# Side-chain recognition between a nanobody and a Cx9C domain protein

A single tryptophan, the only one in the target sequence, lies at a largely helical site among tyrosines, leucines and charged residues. The target is the IMS import disulfide relay-system CHCH-CHCH-like Cx9C domain-containing protein of Smittium culicis, and the binder is a nanobody. Every structure and binding outcome here is predicted, with no measurement behind it.

Target sequence: MESILDEVSLNCANQIQDFYQCVETNQTDWKLKCSDLETALSKCSEKYSKKLLLARSKCQTFVNNYETCIKSNQSEPQVCINQLKDLYNCTNDALESDSKKQ

Starting nanobody: QVQLVESGGGLVQAGGSLRLSCAASGRTFSLNVMGWFRQAPGKEREFVAAISRSGRSAYYADSVKGRFTISRDNAKNTVYLQMNSLKPEDTAVYYCAAIPALGVLDPGLYSSGYWGQGTQVTVSS

Backbone model:
Amino acid sequence: MESILDEVSLNCANQIQDFYQCVETNQTDWKLKCSDLETALSKCSEKYSKKLLLARSKCQTFVNNYETCIKSNQSEPQVCINQLKDLYNCTNDALESDSKKQ
Amino acid sequence: QVQLVESGGGLVQAGGSLRLSCAASGRTFSLNVMGWFRQAPGKEREFVAAISRSGRSAYYADSVKGRFTISRDNAKNTVYLQMNSLKPEDTAVYYCAAIPALGVLDPGLYSSGYWGQGTQVTVSS
Repeated sequence: MESILDEVSLNCANQIQDFYQCVETNQTDWKLKCSDLETALSKCSEKYSKKLLLARSKCQTFVNNYETCIKSNQSEPQVCINQLKDLYNCTNDALESDSKKQ
Repeated sequence: QVQLVESGGGLVQAGGSLRLSCAASGRTFSLNVMGWFRQAPGKEREFVAAISRSGRSAYYADSVKGRFTISRDNAKNTVYLQMNSLKPEDTAVYYCAAIPALGVLDPGLYSSGYWGQGTQVTVSS
């Protein structure tokens, strides 16, 4: 009943947090230093990987809008809450594989 | 600025109970899956529990299943961890975390995730 984002977040919470802490700490070389953690996250979420890639493609404009806002407002990320809400909505809609929304 | 503030830690005898609270400031609480993590001295931080945005589904580390319960109150922007049957190995600093699930779509989104400062839980035998 929970959305795919909630399911991934619940089941992969540890992998998500470990990976993004590693990326934050190693921003210039995370691809090398965090590869084991990236693999663990990918494996944990692998049954959704095709849907996640499709959602990224469908929602790329919203991803870009949110990233741009965050980069411009790093000390005040809450000013970007509307961009975050738009990205969440796009992503949830894209991930609902059987959304014959009635 | 979004901040998470944990409270409710302390010293308790083995077998006892504690209830941790995590109050969120800011406007994004209901948009996040919320979690609890802990870190004992000299050890890596470990996952304890997570709860869905709606509060209807929870996931627990095997080491705490049946003893800990996570819950949330979206009207109060607060998440809770009820800890029962505490053991000395539960001794740690406990952190509340906003879990950045959208970061799996793009690493740049991880900056929306964040941690509180932690609250110490000490379980004596």

Numbering is sequential along each chain and follows no antibody scheme. All substitutions are in the binder, and each trial modifies the running best, initially the starting design.

1. S to K at position 57 alters a CDR2 serine that hydrogen-bonds to target E2. Predicted binding is essentially unchanged, and the serine stays. The lysine touches target E2 and L10 and forms a salt bridge with E7, which may merely offset the lost hydrogen bond.

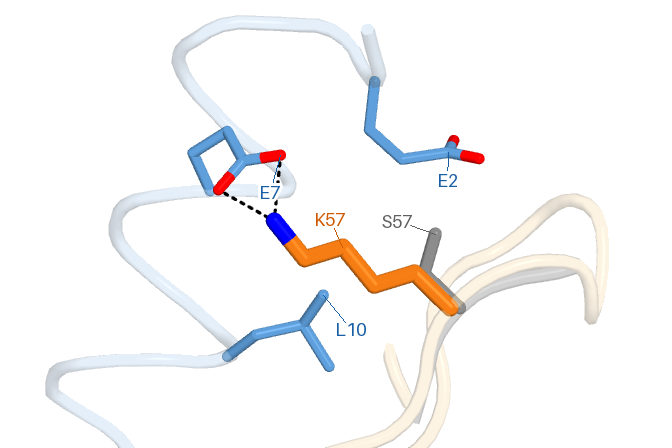
S to K at position 57 beside target E2, E7 and L10, with the old side chain gray, the new one orange and target residues blue. Throughout, dashed lines are the polar contacts of just the one model drawn; the discussion ignores those that don't recur across predictions.

2. L to E at position 109 replaces a CDR3 leucine resting against target Y66 and L87. The calculation disfavors it and finds no reliable binding pose. A carboxylate probably suits these nonpolar surfaces poorly, especially near target E67.

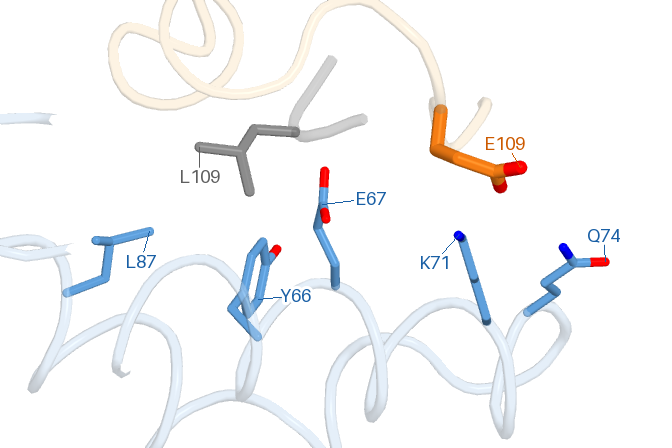
L to E at position 109, overlaid on the earlier pose, with target Y66, E67 and L87.

3. L to A at position 102 shortens a CDR3 side chain that reaches target L5, L87, Y88 and T91. Predicted binding is reduced, and the pose becomes uncertain. A methyl group presumably cannot span this mostly hydrophobic patch.

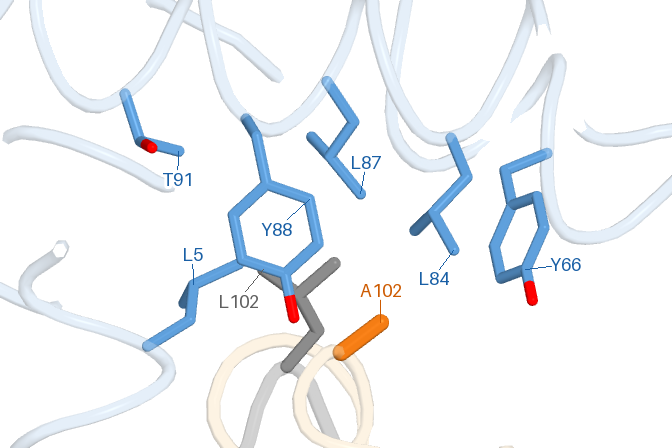
L to A at position 102, with target L5, L87, Y88 and T91.

4. S to E at position 111 lengthens a CDR3 residue that only grazes target I70. This is predicted to boost binding greatly, and the variant becomes the running best. The glutamate lies against target Y20, L84 and Y88 and hydrogen-bonds to Y88, while binder L31 loses its backbone bond to that tyrosine. The gain plausibly comes from reach, with the methylenes supplying packing and the carboxylate accepting a bond from the hydroxyl.

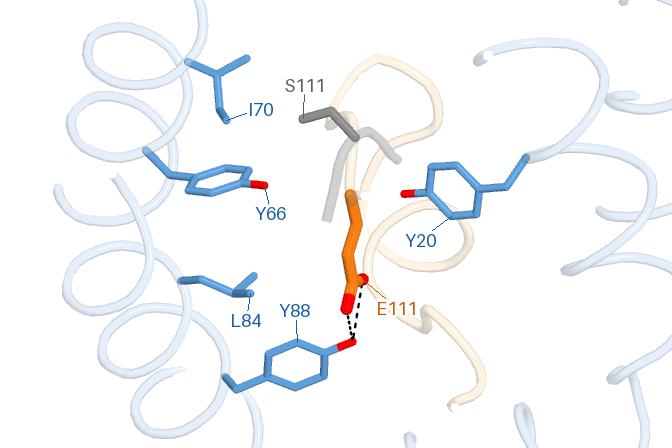
S to E at position 111, with target Y20, L84 and Y88.

5. G to D at position 113 adds a side chain where CDR3 scarcely meets target E24. Affinity is expected to fall sharply. The aspartate touches target P77, but binder L102 loses contact with target Y66 and L84. The loop may need glycine's flexibility here.

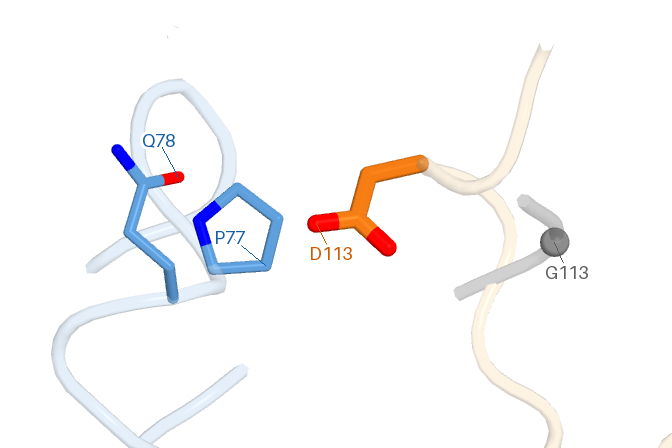
G to D at position 113, with the old binder overlaid on the new pose, near target P77 and Q78.

6. Y to N at position 110 removes a CDR3 ring that contacts and hydrogen-bonds to target E24, while its backbone bonds to target Y66. The calculation strongly disfavors the substitution. Asparagine only brushes target Y20 and seems too short to replace the tyrosine.

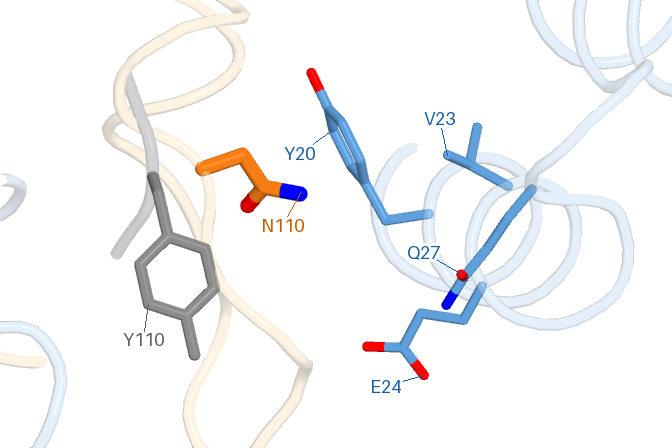
Y to N at position 110, with target Y20, V23 and E24.

7. Three CDR3 substitutions come together: I to F at position 99, V to L at position 104 and E to G at position 111. The isoleucine contacts target S9, A13, I16 and Q17, the valine V8, I16, L41 and L52, and the glutamate Y20, L84 and Y88. Predicted binding is greatly reduced, with no dependable pose. Losing the glutamate is a plausible cause, but the effects cannot be separated.

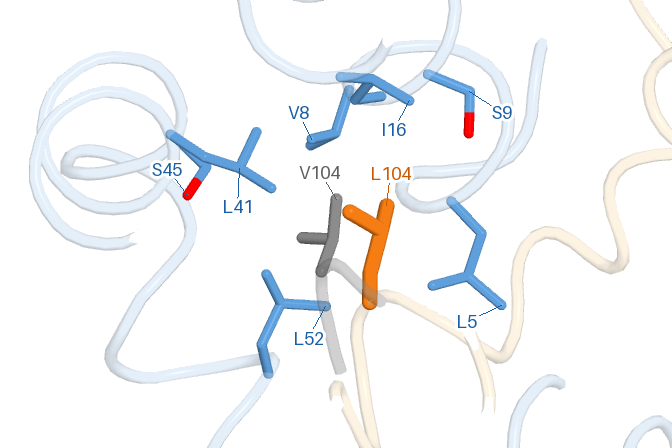
V to L at position 104, with target V8, I16, L41 and L52.

8. L to F at position 109 enlarges a leucine that now lies against target V63 and E67, its backbone bonded to target Y20. The substitution is predicted to diminish binding markedly. The ring keeps these contacts and adds target Y66 and L87, but binder L102 loses target Y66 and L84. The extra bulk may displace its neighbor.

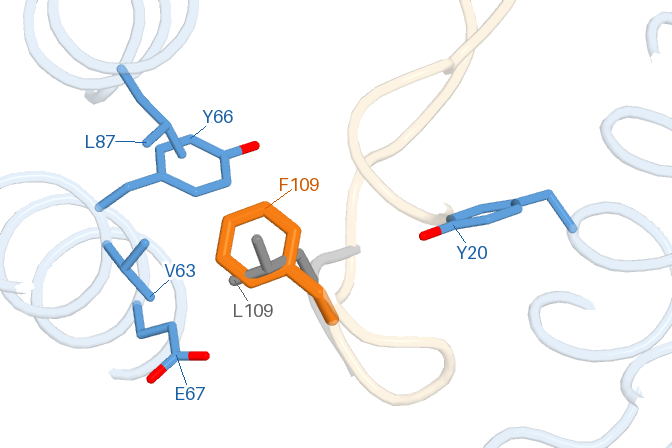
L to F at position 109, with target V63, Y66, E67 and L87.

9. This trial combines Y to R at position 59 in CDR2 with L to N at position 109 and Y to I at position 114 in CDR3. The original residues respectively touch target L10, rest on V63 and E67, and skim L84. The set is expected to reduce affinity substantially. Arginine hydrogen-bonds to target N11 and asparagine to E67, while isoleucine finds no steady partner. The new bonds may not repay lost nonpolar packing, though no single substitution can be blamed.

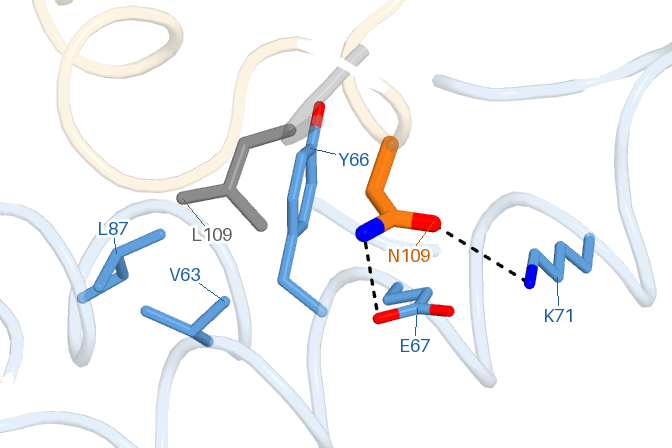
L to N at position 109, with target V63, Y66 and E67.

10. R to W at position 56 in CDR2 accompanies L to F at position 105 and E to G at position 111 in CDR3. The arginine hardly reaches target M1 and E2, the leucine contacts target A55, R56 and T91, and the glutamate bonds to target Y88. Predicted binding drops steeply, and no trustworthy pose emerges. The missing glutamate is again a suspect, as is crowding by the new rings.

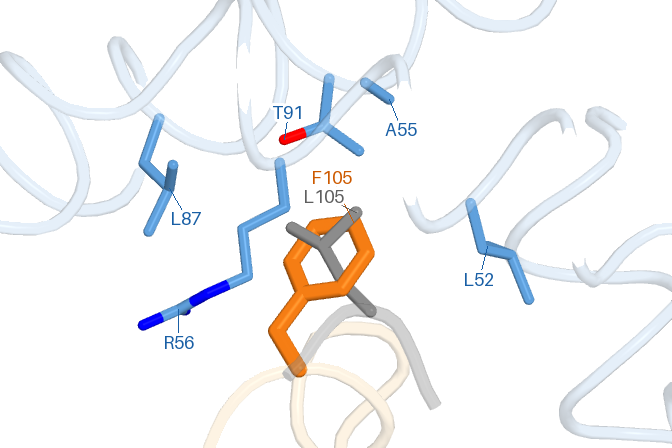
L to F at position 105, with target A55, R56 and T91.

11. The substitutions are R to I at position 56, Y to D at position 59 and I to Q at position 99. The arginine grazes the target's N-terminus, the tyrosine covers target L10, and the isoleucine lies along target S9, A13, I16 and Q17. The calculation heavily disfavors the combination and leaves its pose unresolved. Making two packing residues more polar could be responsible, although neither is tested alone.

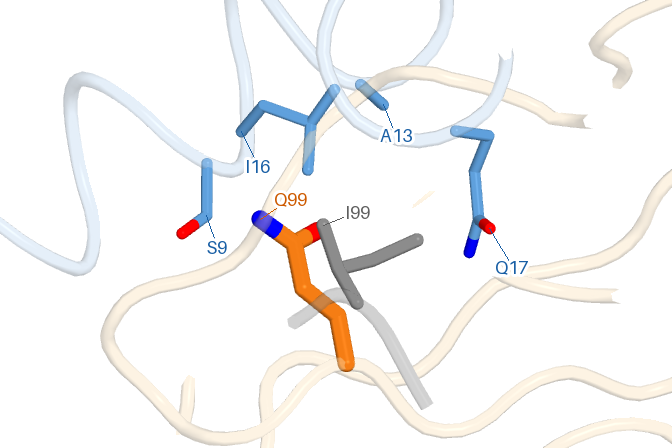
I to Q at position 99, overlaid on the earlier pose, with target S9, A13, I16 and Q17.

12. V to A at position 33 trims a CDR1 residue seated against target D6, S9 and L10. A large loss of affinity is predicted. Alanine retains only a faint contact with S9, suggesting that valine's branches fill space along this helix.

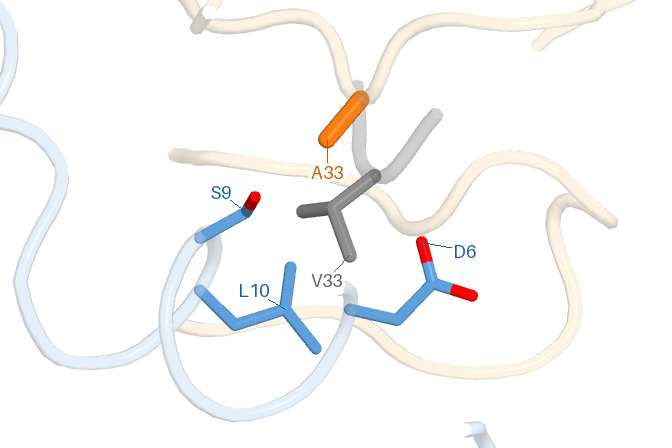
V to A at position 33, with target D6, S9 and L10.

13. P to I at position 100 replaces a CDR3 proline that contacts target I16 and Y20. Predicted binding is much reduced, and the binder cannot be placed reliably. Both residues are nonpolar, so proline's compact shape or its restraint on the backbone probably matters.

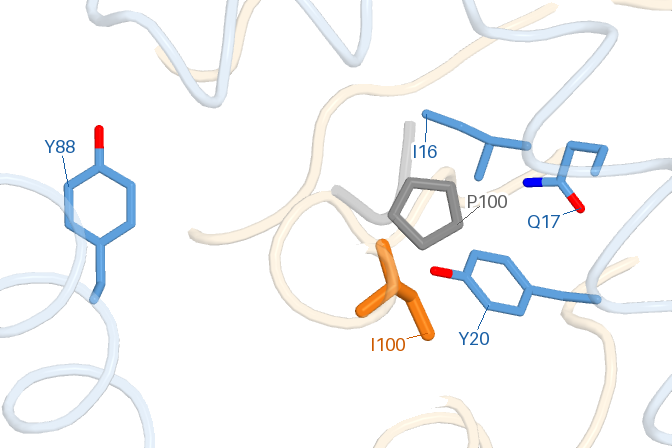
P to I at position 100, with target I16, Q17 and Y20.

14. A to L at position 50 extends a CDR2 residue in marginal contact with target L10. This is expected to reduce affinity considerably. Leucine reaches target L10 and A13, but binder framework residue F47 loses target A13 and N14. The larger side chain appears to disrupt existing packing.

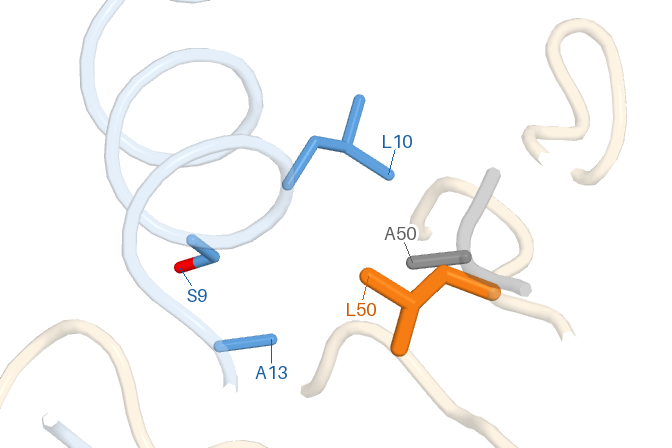
A to L at position 50, with target S9, L10 and A13.

15. G to V at position 103 alters a CDR3 glycine whose backbone hydrogen-bonds to target Y20. The calculation favors it, and the variant becomes the running best. Valine contacts target I16 and F19, and the backbone of binder E111 now bonds to Y20. Covering these hydrophobic side chains likely outweighs the packing lost at binder L102 and V104.

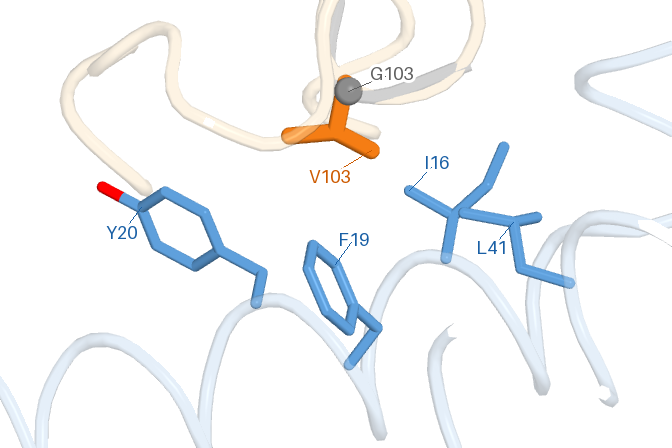
G to V at position 103, with target I16, F19 and Y20.

16. L to A at position 31 in CDR1 joins R to K at position 56 and L to T at position 102. The first leucine contacts target L84, K85 and Y88, the arginine skims target E2, and the second leucine contacts target L87 and Y88. Together they are predicted to diminish binding severely. Alanine touches only target I81 and threonine only Y66, while lysine stays peripheral. Lost packing around target Y88 is a likely explanation, consistent with trial 3, but individual contributions are unknown.

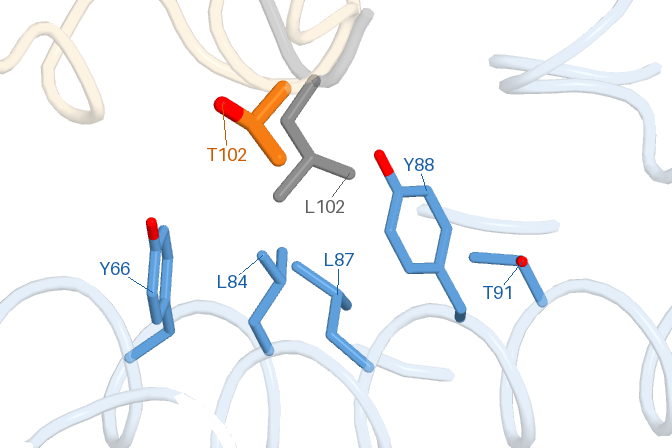
L to T at position 102, with target Y66, L87 and Y88.

17. I to V at position 51 in CDR2 comes with V to L at position 104 and S to L at position 112 in CDR3. The isoleucine grazes target L10, the valine contacts target V8, I16 and L41, and the serine barely meets target Y20 and P77. Predicted binding is improved, and all three are kept. Binder V51 remains marginal, L104 adds target L52, and L112 settles against target P77 and Q78. Broader nonpolar contact may explain the gain, though credit belongs to the set. The result also shows that L104, present in trial 7, can be accommodated.

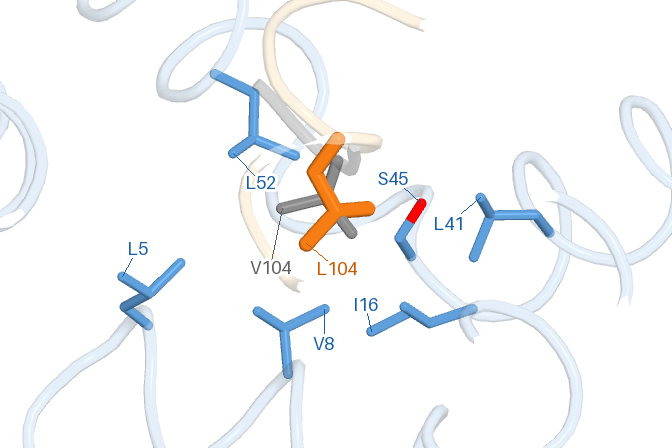
V to L at position 104, with target V8, I16, L41 and L52.

The overall best carries the substitutions from trials 4, 15 and 17. Its modelled interface is confident, and its predicted binding is far better than that of the start.

Final nanobody: QVQLVESGGGLVQAGGSLRLSCAASGRTFSLNVMGWFRQAPGKEREFVAAVSRSGRSAYYADSVKGRFTISRDNAKNTVYLQMNSLKPEDTAVYYCAAIPALVLLDPGLYELGYWGQGTQVTVSS

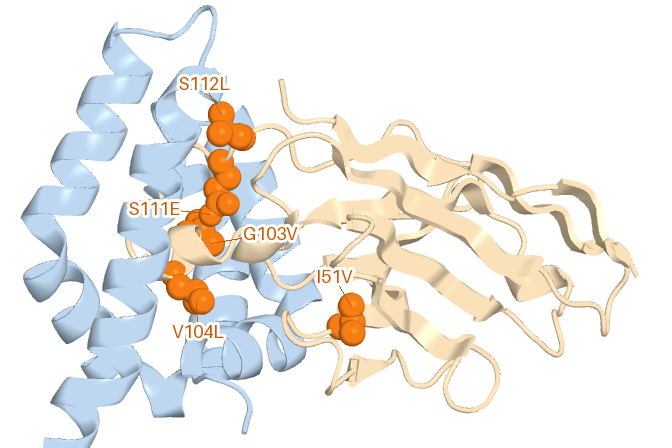
The whole final complex, with the target pale blue, the binder pale orange and side chains that differ from the start as orange spheres.

For this target, the predictions favor a CDR3 that lays medium-sized nonpolar side chains against the helices. Binder I99 and P100 cover target I16, L102 meets target L87 and Y88, V103 meets target F19, and L104 reaches target V8, L41 and L52. Binder P107 rests against the lone tryptophan, target W30, although that position is untested. The clearest polar preference is glutamate at binder position 111, within hydrogen-bonding reach of target Y88. Around this core, the calculations favor keeping binder V33, A50, L109, Y110 and G113. They disfavor shrinking positions 33, 102 or 110, adding bulk at 50 or 109, placing an acid at 109 or 113, and replacing P100 with isoleucine. Added contacts are generally disfavored where they cost a neighboring residue its packing, though the gain at position 103 shows that such a trade can pay.